Case study: a nanobody against ribosome-binding factor A

The target is ribosome-binding factor A from a Cloacimonadota bacterium, a member of a protein family that helps bacteria mature their small ribosomal subunit. The sequence shown may be one domain of it.

Target sequence: MSSIRIMRLQKELGRLFNAVINNKIRDPRLQWISFSAIKLSSDMQYAKVYFTFMNEKETPESLTKLLTRSSGVFKKEIATAKMMRIIPELTFIYDSVEEEAGKLDKIFAKIEKEKKDY

The site combines a helical face (K11, R15, N18, A19, N22), strand residues (S34, F35, S36, T52) and loops (Q31, W32, M54 to K57, E98). It offers polar groups and exposed backbone, with W32 and M54 as apolar ground and E98 as an acidic point.

The binder is a nanobody, numbered sequentially along the chain.

Starting binder sequence: QVQLVESGGGLVQPGGSLRLSCVASGFTSSNAPVNWFRQAPGKEREFVAGVNNRGTSTYYADSVKGRFTVSRDDAKNTVYLQMNSLKPEDTGVYYCKRLDLESGYYLWGQGTQVTVSS

Computed backbone of the complex, before any changes:
Amino acid sequence: MSSIRIMRLQKELGRLFNAVINNKIRDPRLQWISFSAIKLSSDMQYAKVYFTFMNEKETPESLTKLLTRSSGVFKKEIATAKMMRIIPELTFIYDSVEEEAGKLDKIFAKIEKEKKDY
Amino acid sequence: QVQLVESGGGLVQPGGSLRLSCVASGFTSSNAPVNWFRQAPGKEREFVAGVNNRGTSTYYADSVKGRFTVSRDDAKNTVYLQMNSLKPEDTGVYYCKRLDLESGYYLWGQGTQVTVSS
Repeated sequence: MSSIRIMRLQKELGRLFNAVINNKIRDPRLQWISFSAIKLSSDMQYAKVYFTFMNEKETPESLTKLLTRSSGVFKKEIATAKMMRIIPELTFIYDSVEEEAGKLDKIFAKIEKEKKDY
Repeated sequence: QVQLVESGGGLVQPGGSLRLSCVASGFTSSNAPVNWFRQAPGKEREFVAGVNNRGTSTYYADSVKGRFTVSRDDAKNTVYLQMNSLKPEDTGVYYCKRLDLESGYYLWGQGTQVTVSS
């Protein structure tokens, strides 16, 4: 499969998974999740499913466990949509990019304050 | 291309009300959680309120519970923050934040100023 077709499939899976979270999952703790990226292995047997969440009362560890227990719902929706011949195994991974960016912002703000203090 | 724009801020007396709008433009899909944050001068940005991807669940910082209401109108790609019984400590720049599903990064608006003073 060409790289363009793999990238398109990854984007389509992302849209499907975000729709599944919106429409098929009733656990309120999961209704704050957005899937930021899906990365398929070259043989398409494995998928890394990156997620973020905006409910600060949850932890990445607890949400990863809940998502993993819900893998069957996502796999069923892939099969129903006939998107893939082989249904991949899913690994849910917390996307910490925003948290890391926030740490850098605090470092830069401290540096700028020190420069302005005289 | 993709952006969040806050509006509706202004100067109001204690006990007054304002309604903020967060309009998302350039998005091809709009179903993601949205959080409101605020920042007073010399303070860190703090969470205010959030609404999930479906608009069925909300949560609030303790300091605003019972006074602020967050809601969404997905047909207009807009999230609202209704602020009632405003206090001087609510003064600050209000930002909305959501994931851009295409880029995989969180977006922040440029903010709208809210000033509560007698």

Structures and affinity changes alike are computed by a prediction model, not measured. Each mutant is compared with the parent sequence, the best design so far, and replaces it only if predicted affinity increases.

1. The first mutant carries N52→W and Y59→S, both in CDR2. In the parent sequence, N52 hydrogen-bonds to target Q31 and packs against Q31 and W32; Y59 packs on target W32 and N55 and hydrogen-bonds to the backbone of M54 and E56. Predicted affinity decreases sharply, and the parent sequence stays. The model finds no reliable placement for the new side chains. A likely factor is the loss of N52's amide, a good polar partner for Q31.

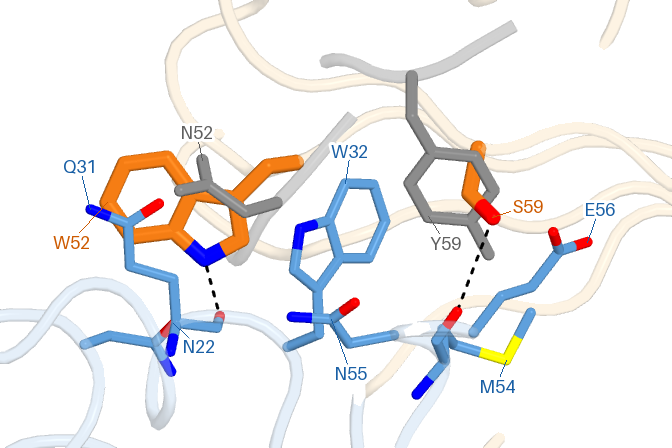
Binder mutations N52→W and Y59→S near target N22, Q31, W32, M54, N55 and E56, with old side chains gray, new ones orange and target residues blue. Only one of the repeated predictions is pictured each time, with dashes for its possible hydrogen bonds; a bond that most other predictions lack is treated as absent in the text.

2. Here P33→G in CDR1 joins G50→A in CDR2. P33 rests on target W32 and M54, while G50 only grazes W32. Predicted affinity decreases, so the parent sequence is kept. No dependable new contacts can be read. Glycine has no side chain to replace proline's apolar surface, which may contribute.

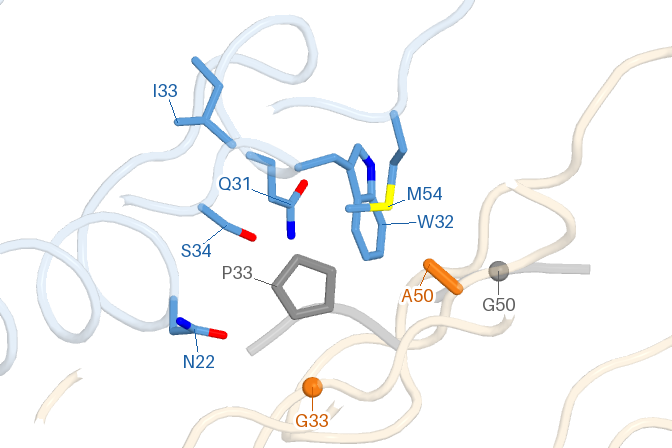
Binder mutations P33→G and G50→A near target N22, Q31, W32, I33, S34 and M54.

3. The next mutant combines P33→S with L101→S in CDR3. P33 covers target W32 and M54; L101 lies against target N18. With both serines in place, predicted affinity decreases and the parent sequence remains. The modelled pose is too uncertain to assign contacts, but both mutations exchange apolar surface for a small polar group, a plausible cost.

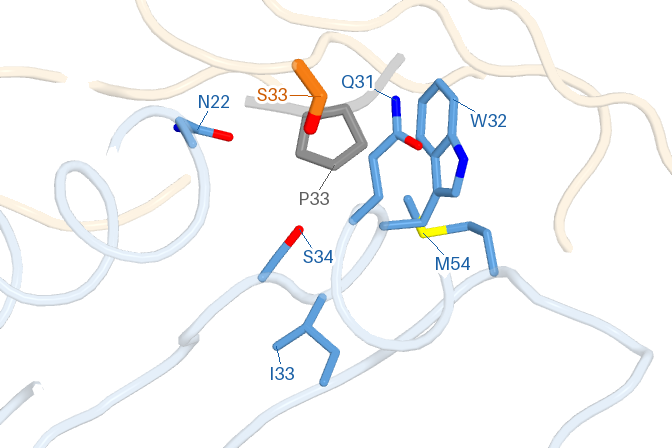
Binder mutation P33→S near target N22, Q31, W32, I33, S34 and M54.

4. N52→I is paired with G104→L in CDR3. N52 makes the hydrogen bond to target Q31, and G104 lies at the edge of target S36 and D95. The outcome is a large decrease in predicted affinity; the parent sequence is unchanged. The new contacts are unresolved. Isoleucine cannot hydrogen-bond to Q31 through its side chain, which probably hurts, though leucine's added bulk may matter too.

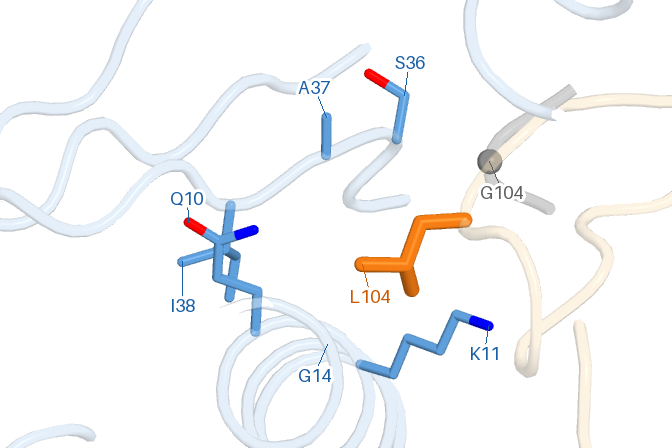
Binder mutation G104→L near target Q10, K11, G14, S36, A37 and I38.

5. This mutant has T56→S in CDR2 and G104→F in CDR3. T56 comes close to target Q31 without a firm contact, and G104 makes only slight contact with S36 and D95. Predicted affinity is essentially unchanged, so the parent sequence is retained. S56 now hydrogen-bonds to Q31 and F104 packs on target K11, G14 and S36, but the pose shifts: Y59 leaves W32 and N55 for E56, and L99 loses S36. The gains and losses may simply offset each other.

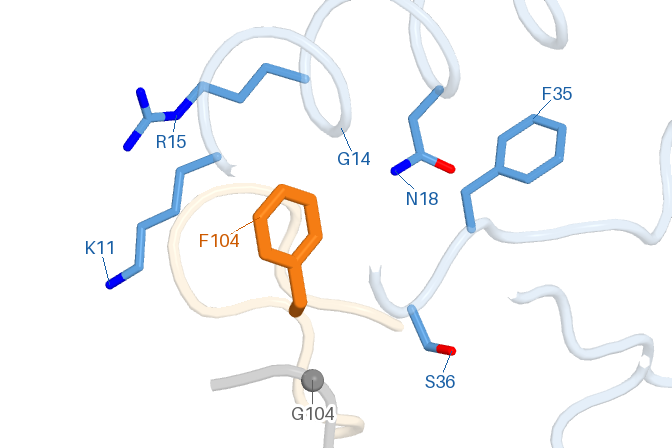
Binder mutation G104→F near target K11, G14, R15, N18, F35 and S36.

6. G50→A returns, now with Y59→F. G50 sits beside target W32; Y59 packs on W32 and N55 and hydrogen-bonds to the backbone of M54 and E56. Predicted affinity decreases sharply, leaving the parent sequence in place. Phenylalanine keeps the ring but not the hydroxyl. With no trustworthy pose and two simultaneous mutations, the contacts do not show which change is responsible.

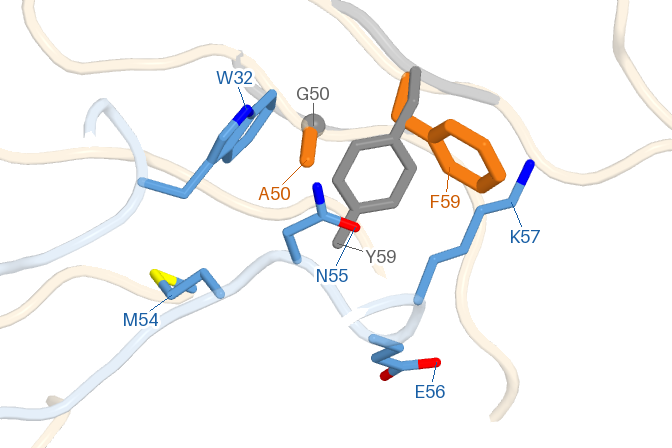
Binder mutations Y59→F and G50→A, laid onto the parent's pose, near target W32, M54, N55, E56 and K57.

7. P33→Y is tested with V51→R in CDR2. P33 packs on target W32 and M54, and V51 lies just within reach of W32. Predicted affinity decreases; the parent sequence carries on. Where the larger side chains settle is unclear. Both add considerable size, and arginine adds charge beside an aromatic residue, so poor accommodation is a reasonable suspicion.

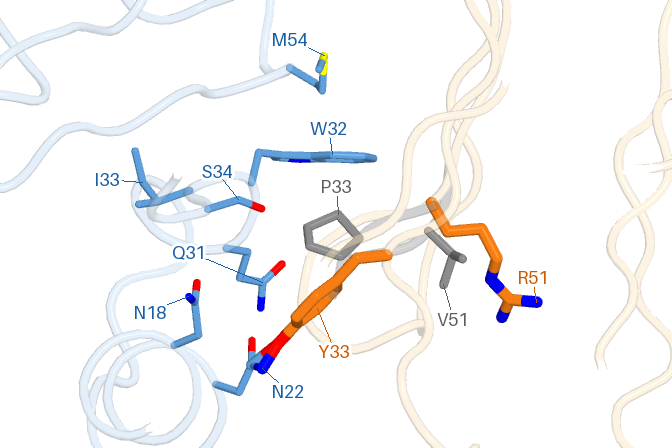
Binder mutations P33→Y and V51→R near target N18, N22, Q31, W32, I33, S34 and M54.

8. N31→W in CDR1 accompanies R54→L in CDR2. Both positions face target N22: N31 lightly, R54 by packing and by a hydrogen bond to its backbone. The mutant shows a large drop in predicted affinity, and the parent sequence stays. Its contacts cannot be assigned with confidence. Leucine cannot supply arginine's hydrogen bond, a likely part of the loss.

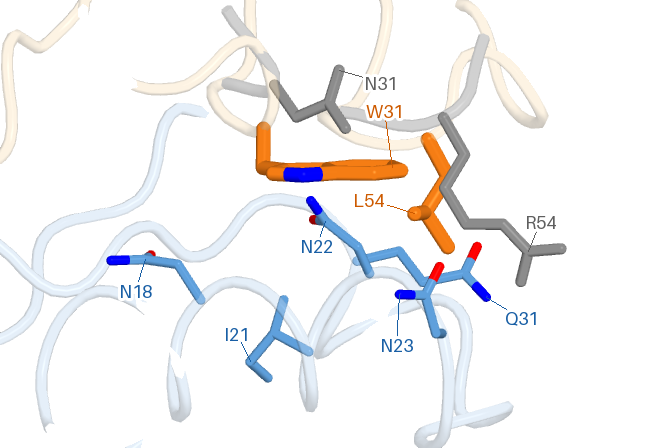
Binder mutations R54→L and N31→W, laid onto the parent's pose, near target N18, I21, N22, N23 and Q31.

9. G50→N and N53→L both alter CDR2. G50 is near target W32, while N53 hydrogen-bonds to target N22 and to the backbone of Q31, packing on both. Predicted affinity decreases sharply, so neither mutation is carried forward. The new interface is not reliably modelled. Leucine's apolar side chain cannot replace those hydrogen bonds, which may explain part of the result.

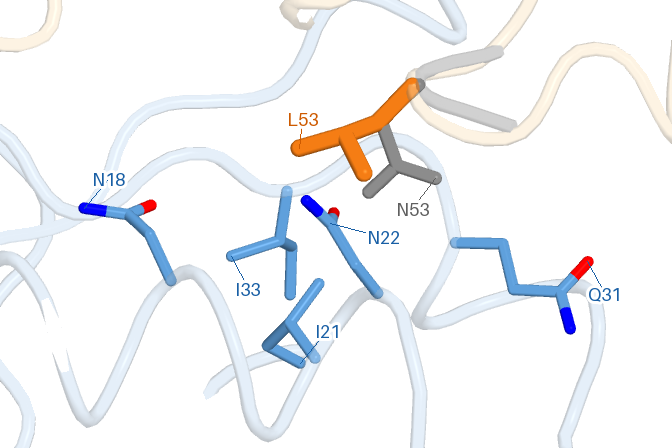
Binder mutation N53→L, laid onto the parent's pose, near target N18, I21, N22, Q31 and I33.

10. N52→T comes with S57→K, again in CDR2. N52 hydrogen-bonds to target Q31 and packs on Q31 and W32; S57 skirts W32. Predicted affinity falls steeply, and the parent sequence holds. No settled pose emerges. Threonine is polar but shorter and lacks the amide, so it may not replace asparagine at Q31; the added lysine could also contribute.

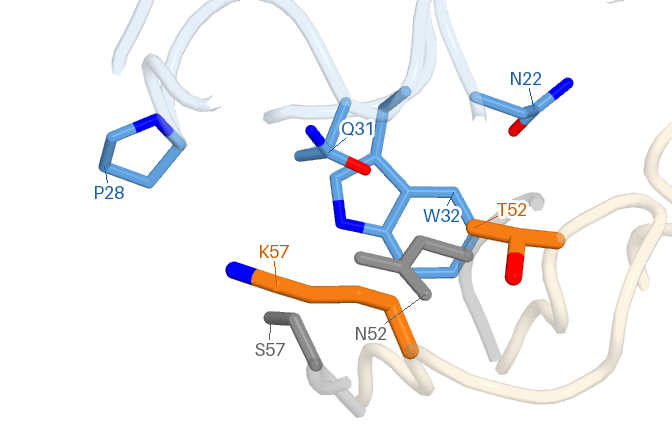
Binder mutations N52→T and S57→K near target N22, P28, Q31 and W32.

11. Two CDR1 mutations, P33→T and N35→S, are combined. P33 packs on target W32 and M54; N35 packs on M54 and hydrogen-bonds to its backbone. The result is a sharp decrease in predicted affinity, with the parent sequence retained. The replacement contacts remain undefined. Serine is shorter than asparagine and may fail to keep the bond to M54.

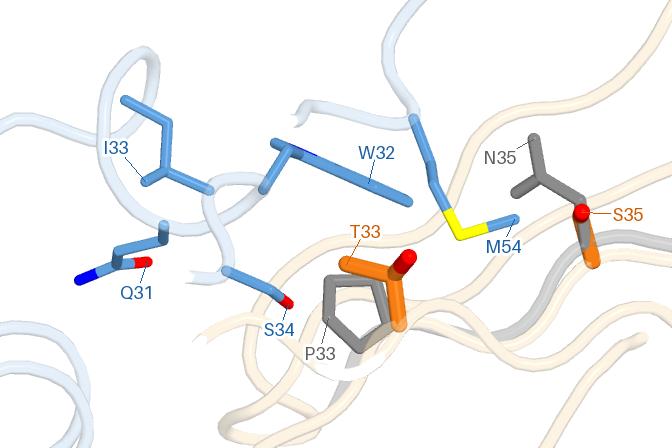
Binder mutations P33→T and N35→S, laid onto the parent's pose, near target Q31, W32, I33, S34 and M54.

12. R54→K is joined by K97→L in CDR3. R54 packs on target N22 and hydrogen-bonds to its backbone; K97 packs on M54 and E98 and forms a salt bridge with E98. Predicted affinity decreases, and the parent sequence is kept. The mutant's pose is not dependable. Leucine has no charge to pair with E98, a probable weakness, whereas R54→K preserves its charge.

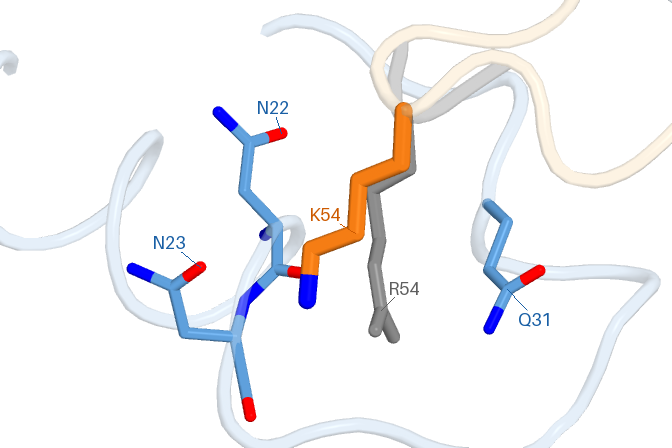
Binder mutation R54→K, laid onto the parent's pose, near target N22, N23 and Q31.

13. S30→V in CDR1 is combined with L99→F in CDR3. S30 has no steady target contact; L99 packs on target S34 and S36. Predicted affinity increases greatly, and this mutant becomes the parent sequence. V30 now packs on target N18 and A19, while F99 reaches S34, F35, S36 and T52. Greater apolar contact probably helps, though the two contributions are not separated.

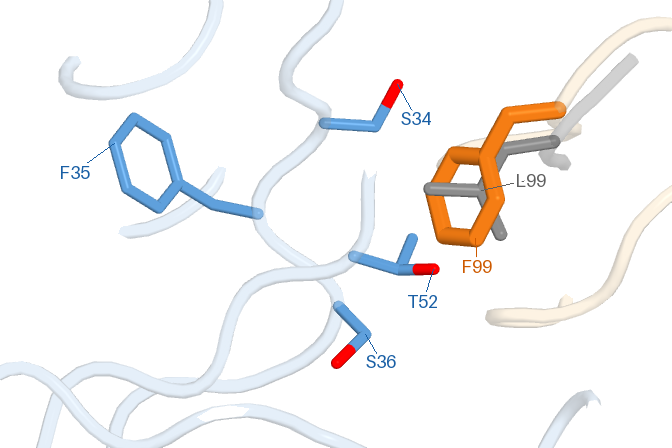
Binder mutation L99→F near target S34, F35, S36 and T52.

14. To the new parent sequence are added N31→T in CDR1 and Y59→L in CDR2. N31 makes a hydrogen bond from its backbone to target N22; Y59 packs on W32 and N55 and hydrogen-bonds to the backbone of M54 and E56. Predicted affinity increases, and both mutations are carried forward. T31 keeps the backbone bond. L59 gives up Y59's hydrogen bonds but packs on W32, N55 and K57, so apolar contact may compensate for them.

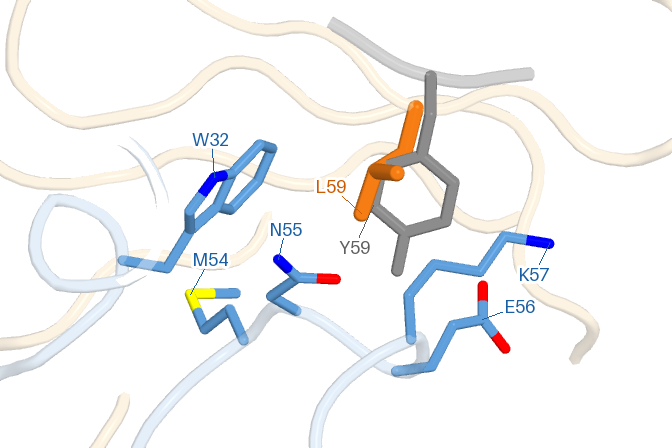
Binder mutation Y59→L near target W32, M54, N55, E56 and K57.

15. G50→A is tried with S57→A. G50 lies close to target W32, and S57 now packs on that same residue. Predicted affinity decreases sharply; the parent sequence is unchanged. The model gives no firm placement for either alanine. Both changes are small, and the known contacts do not account for so large a loss.

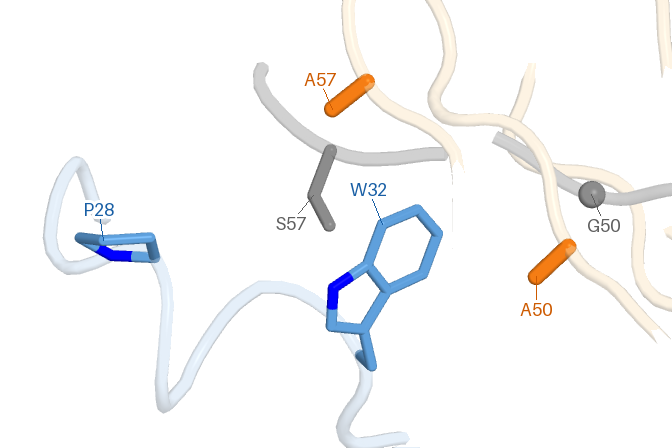
Binder mutations S57→A and G50→A near target P28 and W32.

16. A32→Y in CDR1 is paired with Y105→G in CDR3. A32 has no steady target contact, whereas Y105 packs on target V97. Predicted affinity increases, and this mutant becomes the parent sequence. Y32 packs on target N18, G105 makes no steady contact, and L101 moves from N18 to R15. Tyrosine's added surface may outweigh the contact lost at V97, but the pair is not resolved into separate effects.

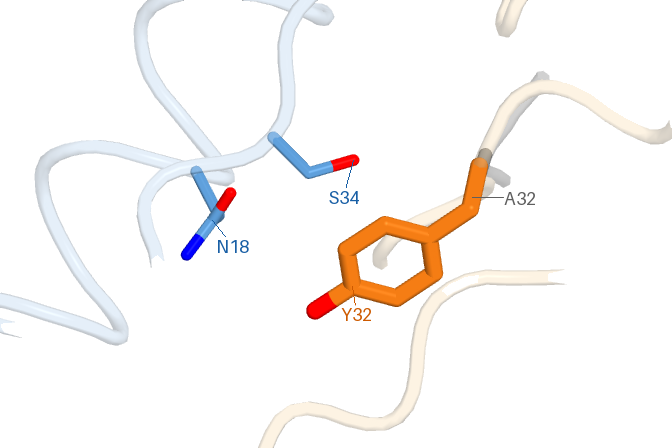
Binder mutation A32→Y near target N18 and S34.

17. P33→I and N53→T are introduced together. P33 packs on target W32 and M54; N53 packs on Q31 and hydrogen-bonds to its backbone through both side chain and backbone. Predicted affinity decreases sharply, so the parent sequence stands. I33 keeps both contacts, but T53 turns to N22, and V30 and Y32 lose their packing on the helix. New salt bridges, E44 with target K106 and E102 with target R15, do not rescue the mutant. Losing N53's bonds to Q31 is a likely factor.

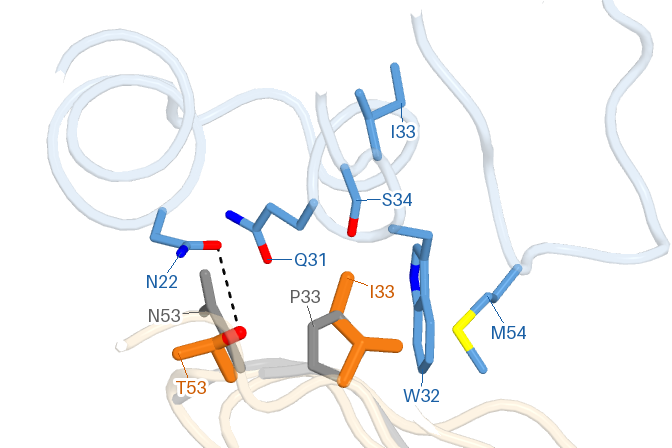
Binder mutations P33→I and N53→T, with the old binder laid onto the new pose, near target N22, Q31, W32, I33, S34 and M54.

18. T56→D is combined with G104→F. T56 now hydrogen-bonds to target Q31, while G104 barely meets S36 and D95. Predicted affinity decreases sharply, and the parent sequence is retained. F104 packs on K11 and S36, but D56 has no steady contact, and Y106 loses its hydrogen bond to the backbone of F53. The lost bond to Q31 may matter more than the aromatic gain.

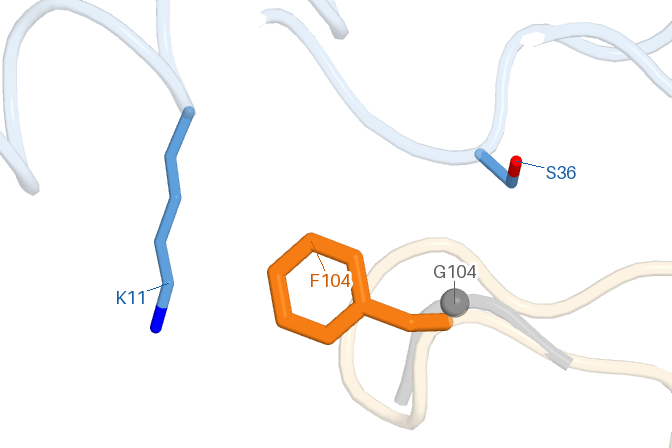
Binder mutation G104→F, with the old binder laid onto the new pose, near target K11 and S36.

The best design overall is the mutant from paragraph 16, carrying S30→V, N31→T, A32→Y, Y59→L, L99→F and Y105→G. Its predicted affinity is far higher than that of the starting binder.

Final binder sequence: QVQLVESGGGLVQPGGSLRLSCVASGFTSVTYPVNWFRQAPGKEREFVAGVNNRGTSTLYADSVKGRFTVSRDDAKNTVYLQMNSLKPEDTGVYYCKRFDLESGGYLWGQGTQVTVSS

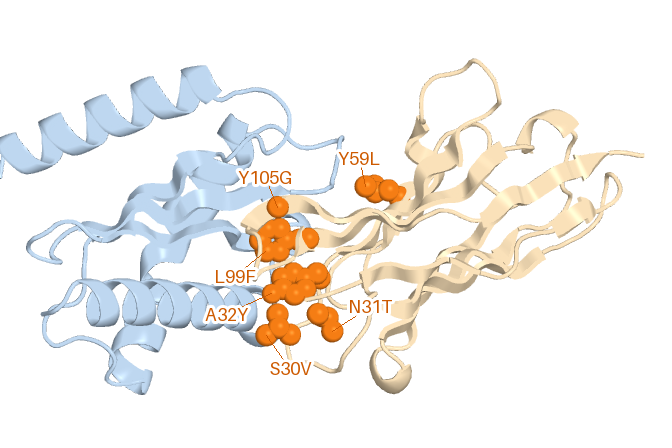
The whole final complex, with the target pale blue, the binder pale orange and the side chains that differ from the start shown as orange spheres.

What this target wants, as far as the predictions favor it, is apolar contact framed by precise polar pairing. Binder position 99 suits a large aromatic side chain against S34, F35, S36 and T52. Positions 30 and 32 favor added surface, V and Y, along the helix at N18 and A19. Position 59 favors leucine against W32, N55 and K57; the failures of serine and phenylalanine there each came with a second mutation. These gains also arose in pairs, so their individual shares remain uncertain.

The polar frame is best left intact. N52 and N53 address Q31, and every replacement tried at either position accompanied a sharp loss. N35 bonds to the backbone of M54, R54 to that of N22, and K97 pairs its positive charge with E98. P33 is best kept over W32 and M54, since all five replacements coincided with losses, even isoleucine, which preserved its contacts. Y106, never mutated, holds T52 and M54.

The predictions advise against altering G50, although each attempt had a partner mutation, and against an acid at position 56, where a small hydroxyl side chain can bond to Q31. Bulk at position 104 brings contacts but no demonstrated gain.